# Reshaping a minibinder against ribosomal RNA large subunit methyltransferase H

The surface this binder covers is a patch of helices and loops, with aromatic and aliphatic side chains bordered by charged and polar ones. It belongs to ribosomal RNA large subunit methyltransferase H from Bacillota. All structures and binding effects here come from prediction, not laboratory measurement.

Target sequence: MLSVRVICVGKLGEKFWKQACDEYIKRLSGYCKPEVIELPEQKLPDTPSAGQIQNALEKEAKLIREKIPQGAAVIAMCVEGKTMSSEQLAQTIGNLTVSGTSKLAVLIGGSCGLDEGLKREAKIRLSMSPMTFPHHLARVMVLEQIYRALNIQEGGKYHK

Starting binder, 90 residues: SNEDALMDLLDFFGELDEYPRNGSISFDGKENGGKIDAAAKRRYISAAEAIIEELEEHIEESDDEDEKEEDREMIEFLRQFIEYLNQLKS

Predicted starting complex, target first:
């Protein structure tokens, strides 16, 4: 059975965000072994320098790498990534599993995104949409999109 | 409940193939001017309004300025979403 580890930077503020994530984790457990790991976001001043941003991203990347399972296919969520329809994502995950992938690691950065090294190392750079979605909504949307893709693979009716 | 409202909105957002970089909301399945079923439109607007109300209560009760700013950002997004839905033909 496929394992899916979502590694995200930052905390959810409101209870209903956490409850929504928990609901999609429950739904995902019908198709895979889901896990969400929250990592601390580095604090930055209101107008950080490029150096301060780079240092924060490198610290976050170190923590992220420690949580990537050995042998996992890495999907980095980033604006510059490839946009996929739900059907395309389902096909992409399906192709990975057919070719022997048993572990996925999905990376969601904090307010400054992901370290460039992590993005270059990822097997897939995936974009859901431009970065206008609020941070908390984006995390729930990633979980929903993975669920939708796996539901499509199993012939489910969640996706129209 | 507000969880149910969020789940309804996520179902709608899950139909997005691409969100335009220029800040416009673009929703899948429409070639000519964007259309939405009238009952779905009412449901999504009601869901967005329920979440806005909860976030406004959270802002009034919270002492955490970072959380309140995130709530305000989310409220603004949902208001733009409601405006977008109101422009669609039913």
């Amino acid at each position: 059975m496929l394992s899916v580890r979502v590694i995200c930077v930052g905390k959810l503020g409101e209870k209903f965000w956490k409850q929504a994530c928990d609901e999609y984790i429950k739904r995902l457990s019908g198709y895979c072994k889901p896990e969400v790991i929250e990592l601390p976001e580095q604090k930055l001043p209101d107008t950080p320098s490029a150096g301060q941003i780079q240092n924060a991203l490198e610290k976050e990347a170190k923590l992220i790498r420690e949580k990537i399972p050995q042998g996992a296919a890495v999907i980095a969520m980033c604006v510059e990534g490839k946009t996929m329809s739900s059907e395309q994502l389902a096909q992409t995950i399906g192709n990975l599993t057919v070719s022997g992938t048993s572990k996925l690691a999905v990376l969601i950065g904090g307010s400054c995104g992901l370290d460039e090294g992590l993005k270059r190392e990822a097997k897939i750079r995936l974009s859901m949409s431009p970065m206008t979605f609020p941070h908390h909504l984006a995390r729930v949307m990633v979980l929903e999109q993975i669920y939708r893709a796996l539901n499509i693979q199993e012939g489910g009716k969640y996706h129209k | 409940s507000n969880e149910d409202a969020l789940m309804d909105l996520l179902d709608f957002f899950g139909e997005l193939d691409e969100y335009p970089r220029n800040g416009s909301i673009s929703f899948d399945g429409k070639e000519n001017g964007g259309k939405i079923d009238a009952a779905a439109k009412r449901r999504y607007i009601s869901a967005a309004e329920a979440i806005i109300e909860e976030l406004e209560e959270h802002i009034e009760e919270s002492d955490d300025e970072d959380e309140k700013e995130e709530d305000r950002e989310m409220i603004e997004f949902l208001r733009q979403f409601i405006e977008y839905l109101n422009q669609l033909k039913s």

Each variant is built on the working design, meaning the best so far, and compared with it. Substitutions always belong to the binder.

## D17V and R21E

The D17V/R21E variant is predicted to bind much more tightly than the starting design. In binder helix 1, D17 only grazes the target, whereas valine nestles against target M128, S129, F133 and Q145. Loop residue E21 makes no lasting contact, so the nonpolar valine is the likelier contributor. Both substitutions carry forward.

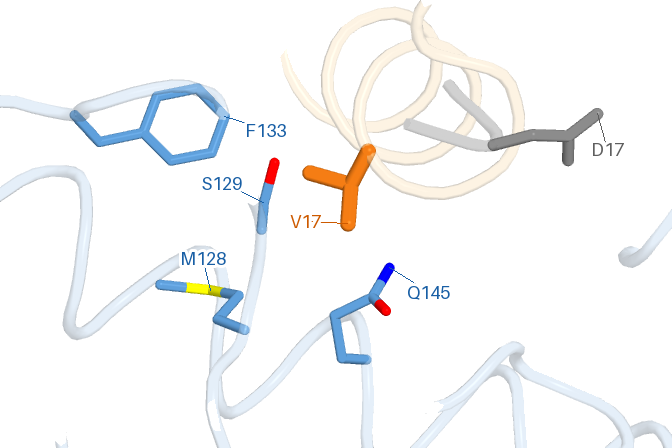
D17V with the old binder overlaid on the new pose, showing the old side chain in gray, the new in orange, and target M128, S129, F133 and Q145 in blue. Throughout, dashed lines are the polar contacts of just the one model drawn; some don't hold up in repeat predictions, and the text doesn't count them.

## V17H, Y19H, L55W and F77Y

According to the model, V17H/Y19H/L55W/F77Y likely diminishes binding severely. The binder cannot be placed reliably. Polar groups at binder positions 17 and 77 may suit target F133 poorly, and tryptophan at 55 may crowd target F16.

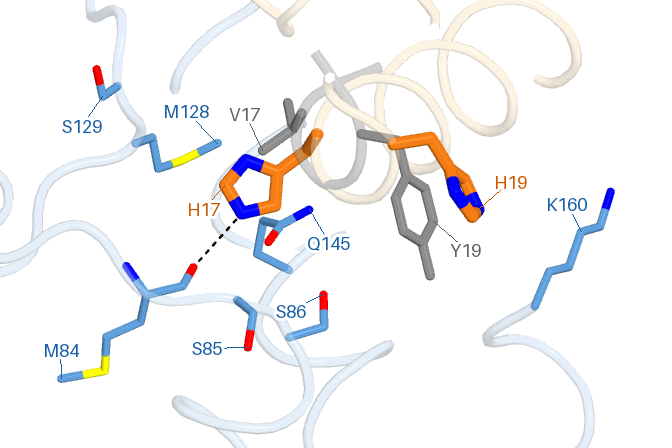
V17H and Y19H with target M128, S129, Q145 and K160.

## V17D and H58E

V17D with H58E is a probable impairment in the model. Aspartate gives up valine's contacts around target M128 and F133, while E58 in binder helix 2 sets a negative charge beside target E14. Either could hurt.

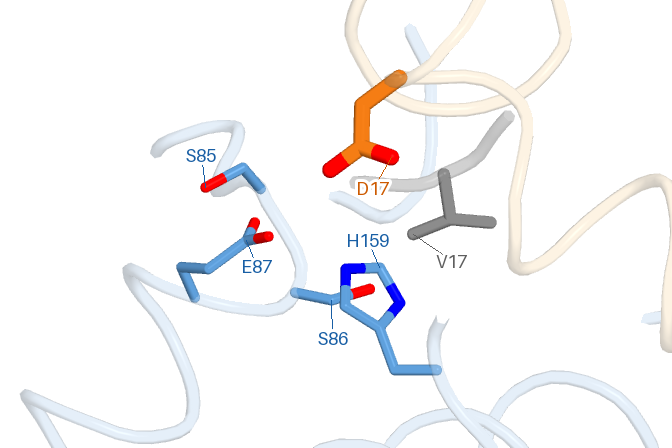
V17D near target S85, S86, E87 and H159, with the old binder overlaid on the new pose.

## F13E, E15G, E73L and M74E

With F13E/E15G/E73L/M74E, the binder is expected to bind far less readily. Its placement is uncertain, but binder F13 and M74 previously met nonpolar surface around target L137, where burying carboxylates would presumably be costly.

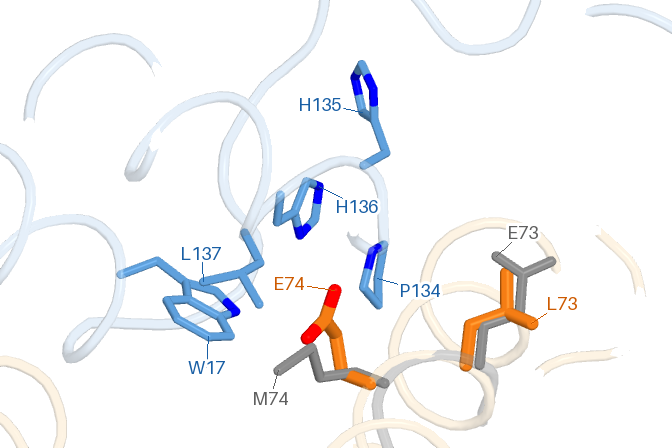
M74E and E73L overlaid on the earlier pose, near target W17, P134 and L137.

## M7L and H58A

For M7L with H58A, the computed call is neutral. Leucine covers target A20, E23 and Y24 just as methionine does. Alanine largely surrenders the contact with target E14, suggesting that the histidine contributes little. Neither is kept.

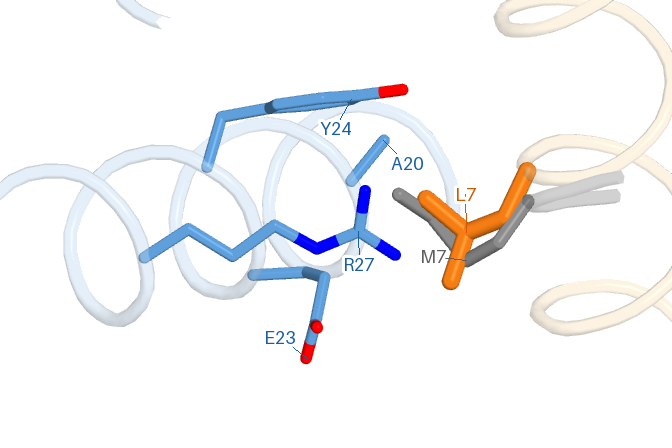
M7L beside target A20, E23, Y24 and R27.

## L16S and E18R

The L16S/E18R variant is predicted to bind less tightly than the working design. Serine loses leucine's contact with target M131. Arginine gives up glutamate's hydrogen bonds to target S86 and brings positive charge near target R148, so both helix 1 changes are plausible causes.

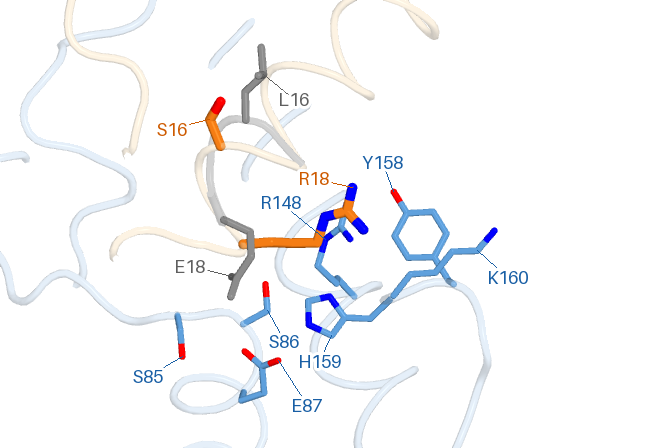
E18R and L16S with target S86, E87, R148 and H159.

## V17L, E18M and E70S

The model suggests that V17L/E18M/E70S has no real effect on binding. Leucine still meets target M128 and F133, and methionine hydrogen-bonds to target S86 through the backbone, which may preserve the essentials. In binder helix 3, serine loses a hydrogen bond to target H136 but removes a charge near target E41. The working design stands.

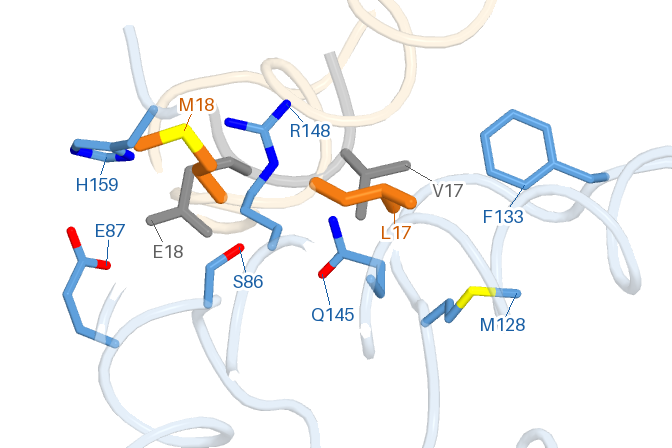
V17L and E18M with target S86, M128, F133 and R148.

## L10V, D11R and G14S

L10V/D11R/G14S is modelled as a probable improvement. Binder position 10 shifts from target Y24 and V140 to V140, M141 and E144, while position 14 remains in light contact. Arginine loses aspartate's hydrogen bonds to target Y24 and Y158 and replaces a salt bridge to target R27 with like charges.

These contacts hardly explain the gain, although the start of helix 1 now engages target F16, W17 and Q19. All three substitutions carry forward.

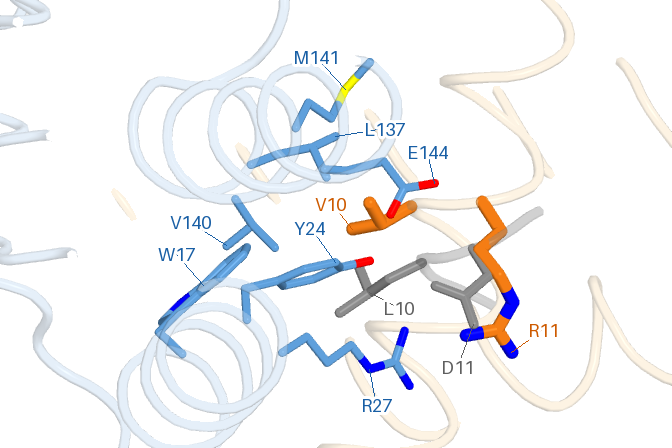
L10V and D11R with target Y24, R27, V140, M141 and E144.

## E3R, E67R and F77S

Carrying E3R/E67R/F77S, the binder is predicted to engage the target far less readily. No dependable arrangement emerges. Losing the binder's F77 ring from target F133, P134 and L137 is a plausible cause, though the charge reversals may contribute.

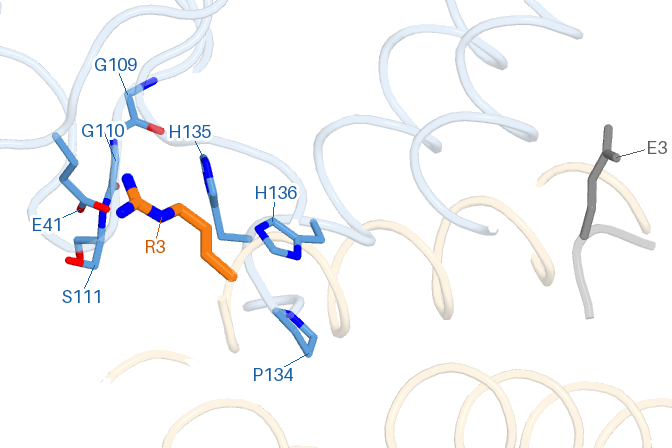
E3R overlaid on the earlier pose, with target E41, P134, H135 and H136.

## E18D and H58A

The prediction for E18D with H58A is neutral. The shorter acid retains hydrogen bonding to target S86 and adds a salt bridge to target R148, while alanine loses a hydrogen bond to target E14. Gains and losses may cancel, and neither substitution is kept.

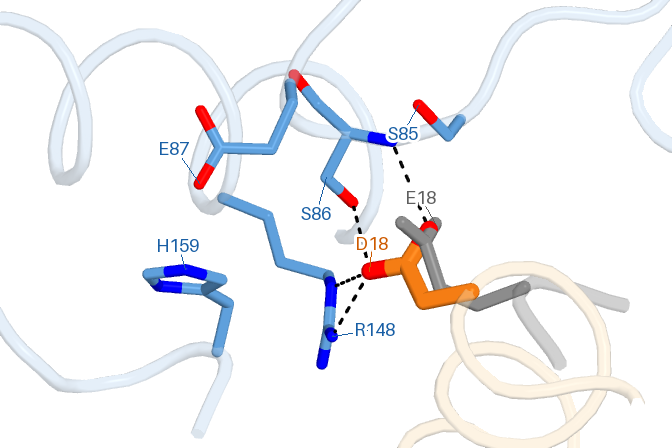
E18D beside target S85, S86 and R148.

## E3N, E18D and L55A

The E3N/E18D/L55A variant is computed to bind much less tightly than the working design. Binder D18 behaves as in the preceding variant, which points toward the other changes. Alanine no longer reaches target F16 from helix 2, and asparagine loosens contact with target Q19.

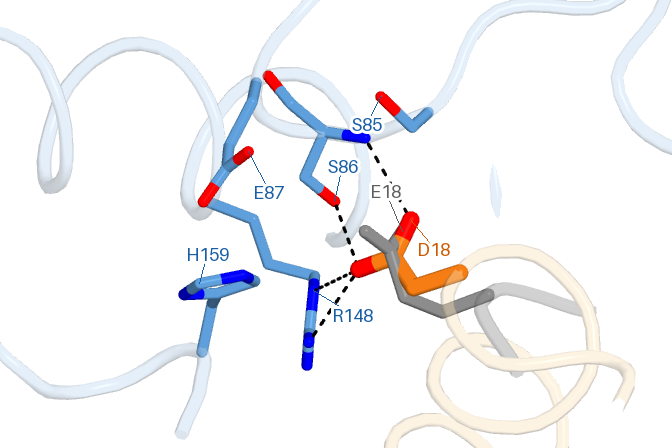
E18D with target S86, E87, R148 and H159.

## E15N, E67P and M74T

By the model's account, E15N/E67P/M74T likely leaves binding unchanged. Asparagine trades a salt bridge with target R148 for a hydrogen bond, and binder position 67 stays peripheral. Threonine keeps target W17 but loses P134 and L137, so methionine's full reach seems dispensable. The working design stays.

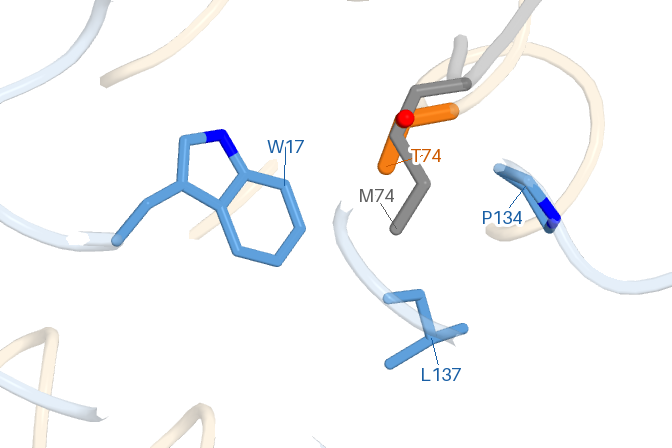
M74T with target W17, P134 and L137.

## M7K, S14D, D66Y and F77V

M7K/S14D/D66Y/F77V is predicted to be a large impairment. Without a trustworthy complex, only the old contacts offer clues. Lysine adds charge by target A20 and Y24, aspartate could repel target E144, tyrosine cannot keep the salt bridge to target K43, and valine offers less surface to target F133.

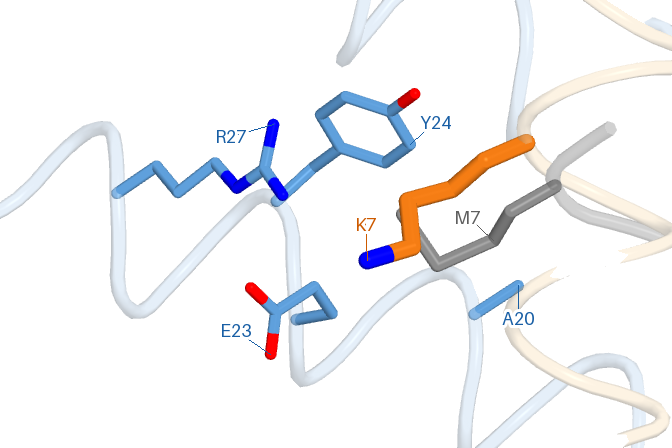
M7K with target A20, E23, Y24 and R27.

## S14K, E54M and L55V

With S14K/E54M/L55V, the binder is expected to bind much less readily. Lysine presses against target E144 and R148, and the binder's E15 loses its salt bridge to that arginine. Methionine maintains contact with target F16, but valine scarcely reaches it, echoing L55A. Both crowding and lost packing could matter.

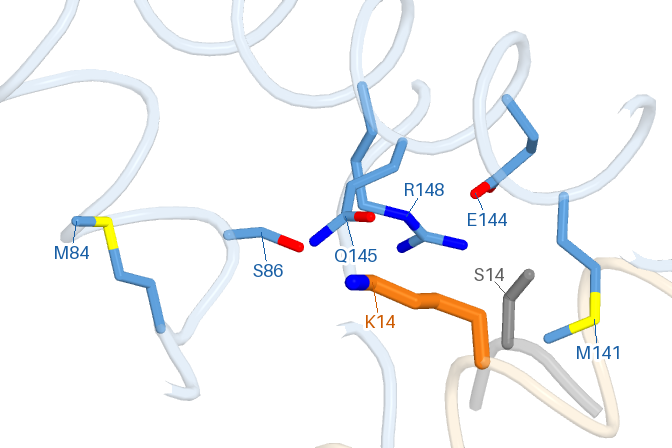
S14K among target M141, E144, Q145 and R148.

## F13H and D66A

For F13H with D66A, the modelled call is strongly unfavorable. Histidine keeps target F133 and M141 but loses L137, and alanine drops the salt bridge to target K43. New hydrogen bonds from binder S14 apparently cannot compensate.

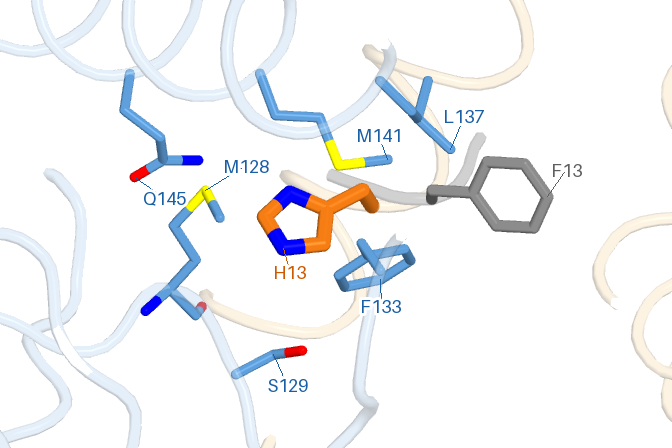
F13H beside target F133, L137 and M141.

## L6Q, F13H, M74Q and F77M

The L6Q/F13H/M74Q/F77M variant is predicted to bind far less tightly than the working design. Its position on the target is unresolved. The original side chains cover nonpolar surface around target W17, F133 and L137, which probably disfavors this more polar set.

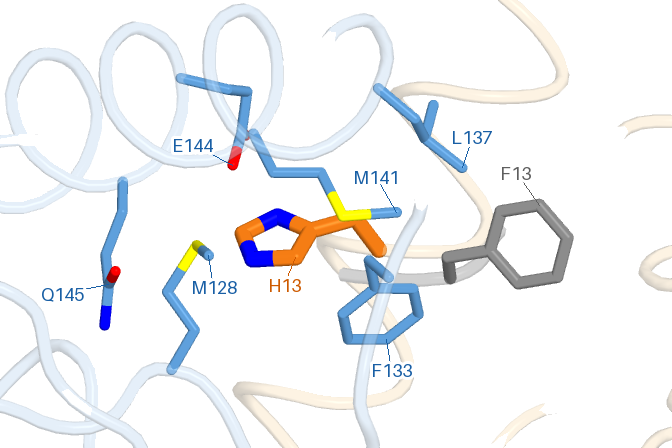
F13H with target M128, F133, L137 and M141.

## M7L, S26F, I51L and E70D

M7L/S26F/I51L/E70D comes out of the model as a probable improvement. Both leucines preserve existing contacts, including binder position 51 against target F16, and the binder's loop residue F26 has no lasting target contact. Aspartate removes the close approach to target E41, perhaps easing repulsion. Binder V10 also gains target Y24, and binder S14 hydrogen-bonds to target E144. No single substitution can take the credit, and all four carry forward.

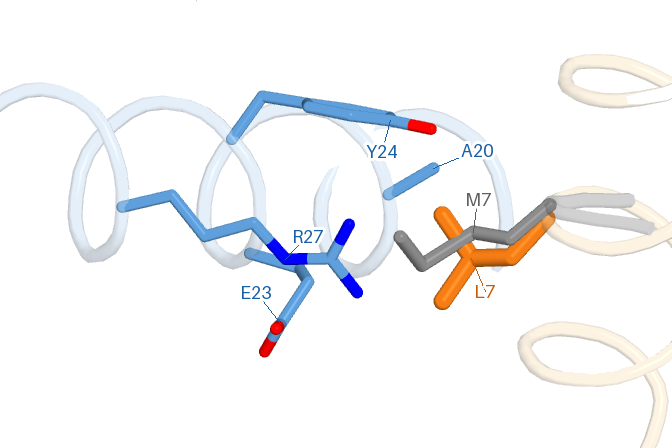
M7L against target A20, E23 and Y24.

## E3Y and L6G

The model indicates that E3Y with L6G likely weakens binding greatly. Tyrosine gains a hydrogen bond to target E23, but glycine abandons leucine's packing against target F16, W17 and A20. That loss, perhaps with a less stable helix 1, is the likelier cause.

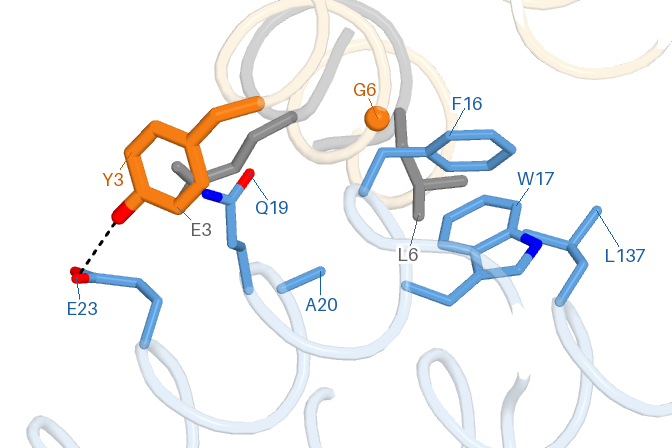
E3Y and L6G with target F16, W17, Q19, A20 and E23.

## What this target wants

The best design overall combines M7L, L10V, D11R, G14S, D17V, R21E, S26F, I51L and E70D, and is predicted to bind far better than the start.

Final sequence: SNEDALLDLVRFFSELVEYPENGSIFFDGKENGGKIDAAAKRRYISAAEALIEELEEHIEESDDEDEKEDDREMIEFLRQFIEYLNQLKS

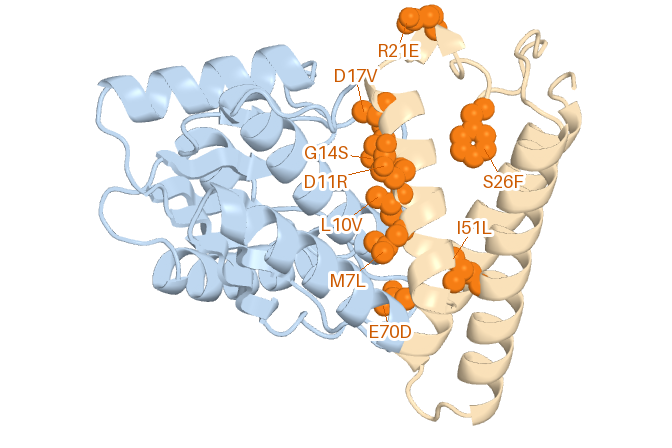
The final complex, with the target pale blue, the binder pale orange, and side chains that differ from the start as orange spheres.

The predictions favor nonpolar coverage of two areas. Binder F13, V17 and F77 cover the surface around target F133, with phenylalanine favored at 13 and 77 and valine or leucine at 17. Binder L6, L51 and L55 surround target F16, while leucine or methionine at binder position 7 extends coverage to target Y24.

At the polar edge, they favor a small residue such as serine at binder position 14. Binder position 18 accepts glutamate, aspartate or methionine, each hydrogen-bonding to target S86. Binder D66 may be worth keeping for target K43, whereas alanine at 58 and threonine at 74 appear tolerated.

Because the substitutions come in groups, individual preferences remain inferences. On that footing, the predictions favor avoiding polar replacements at binder positions 13, 17 and 77, smaller side chains at 6, 55 and 77, charge at 14, and arginine at 18.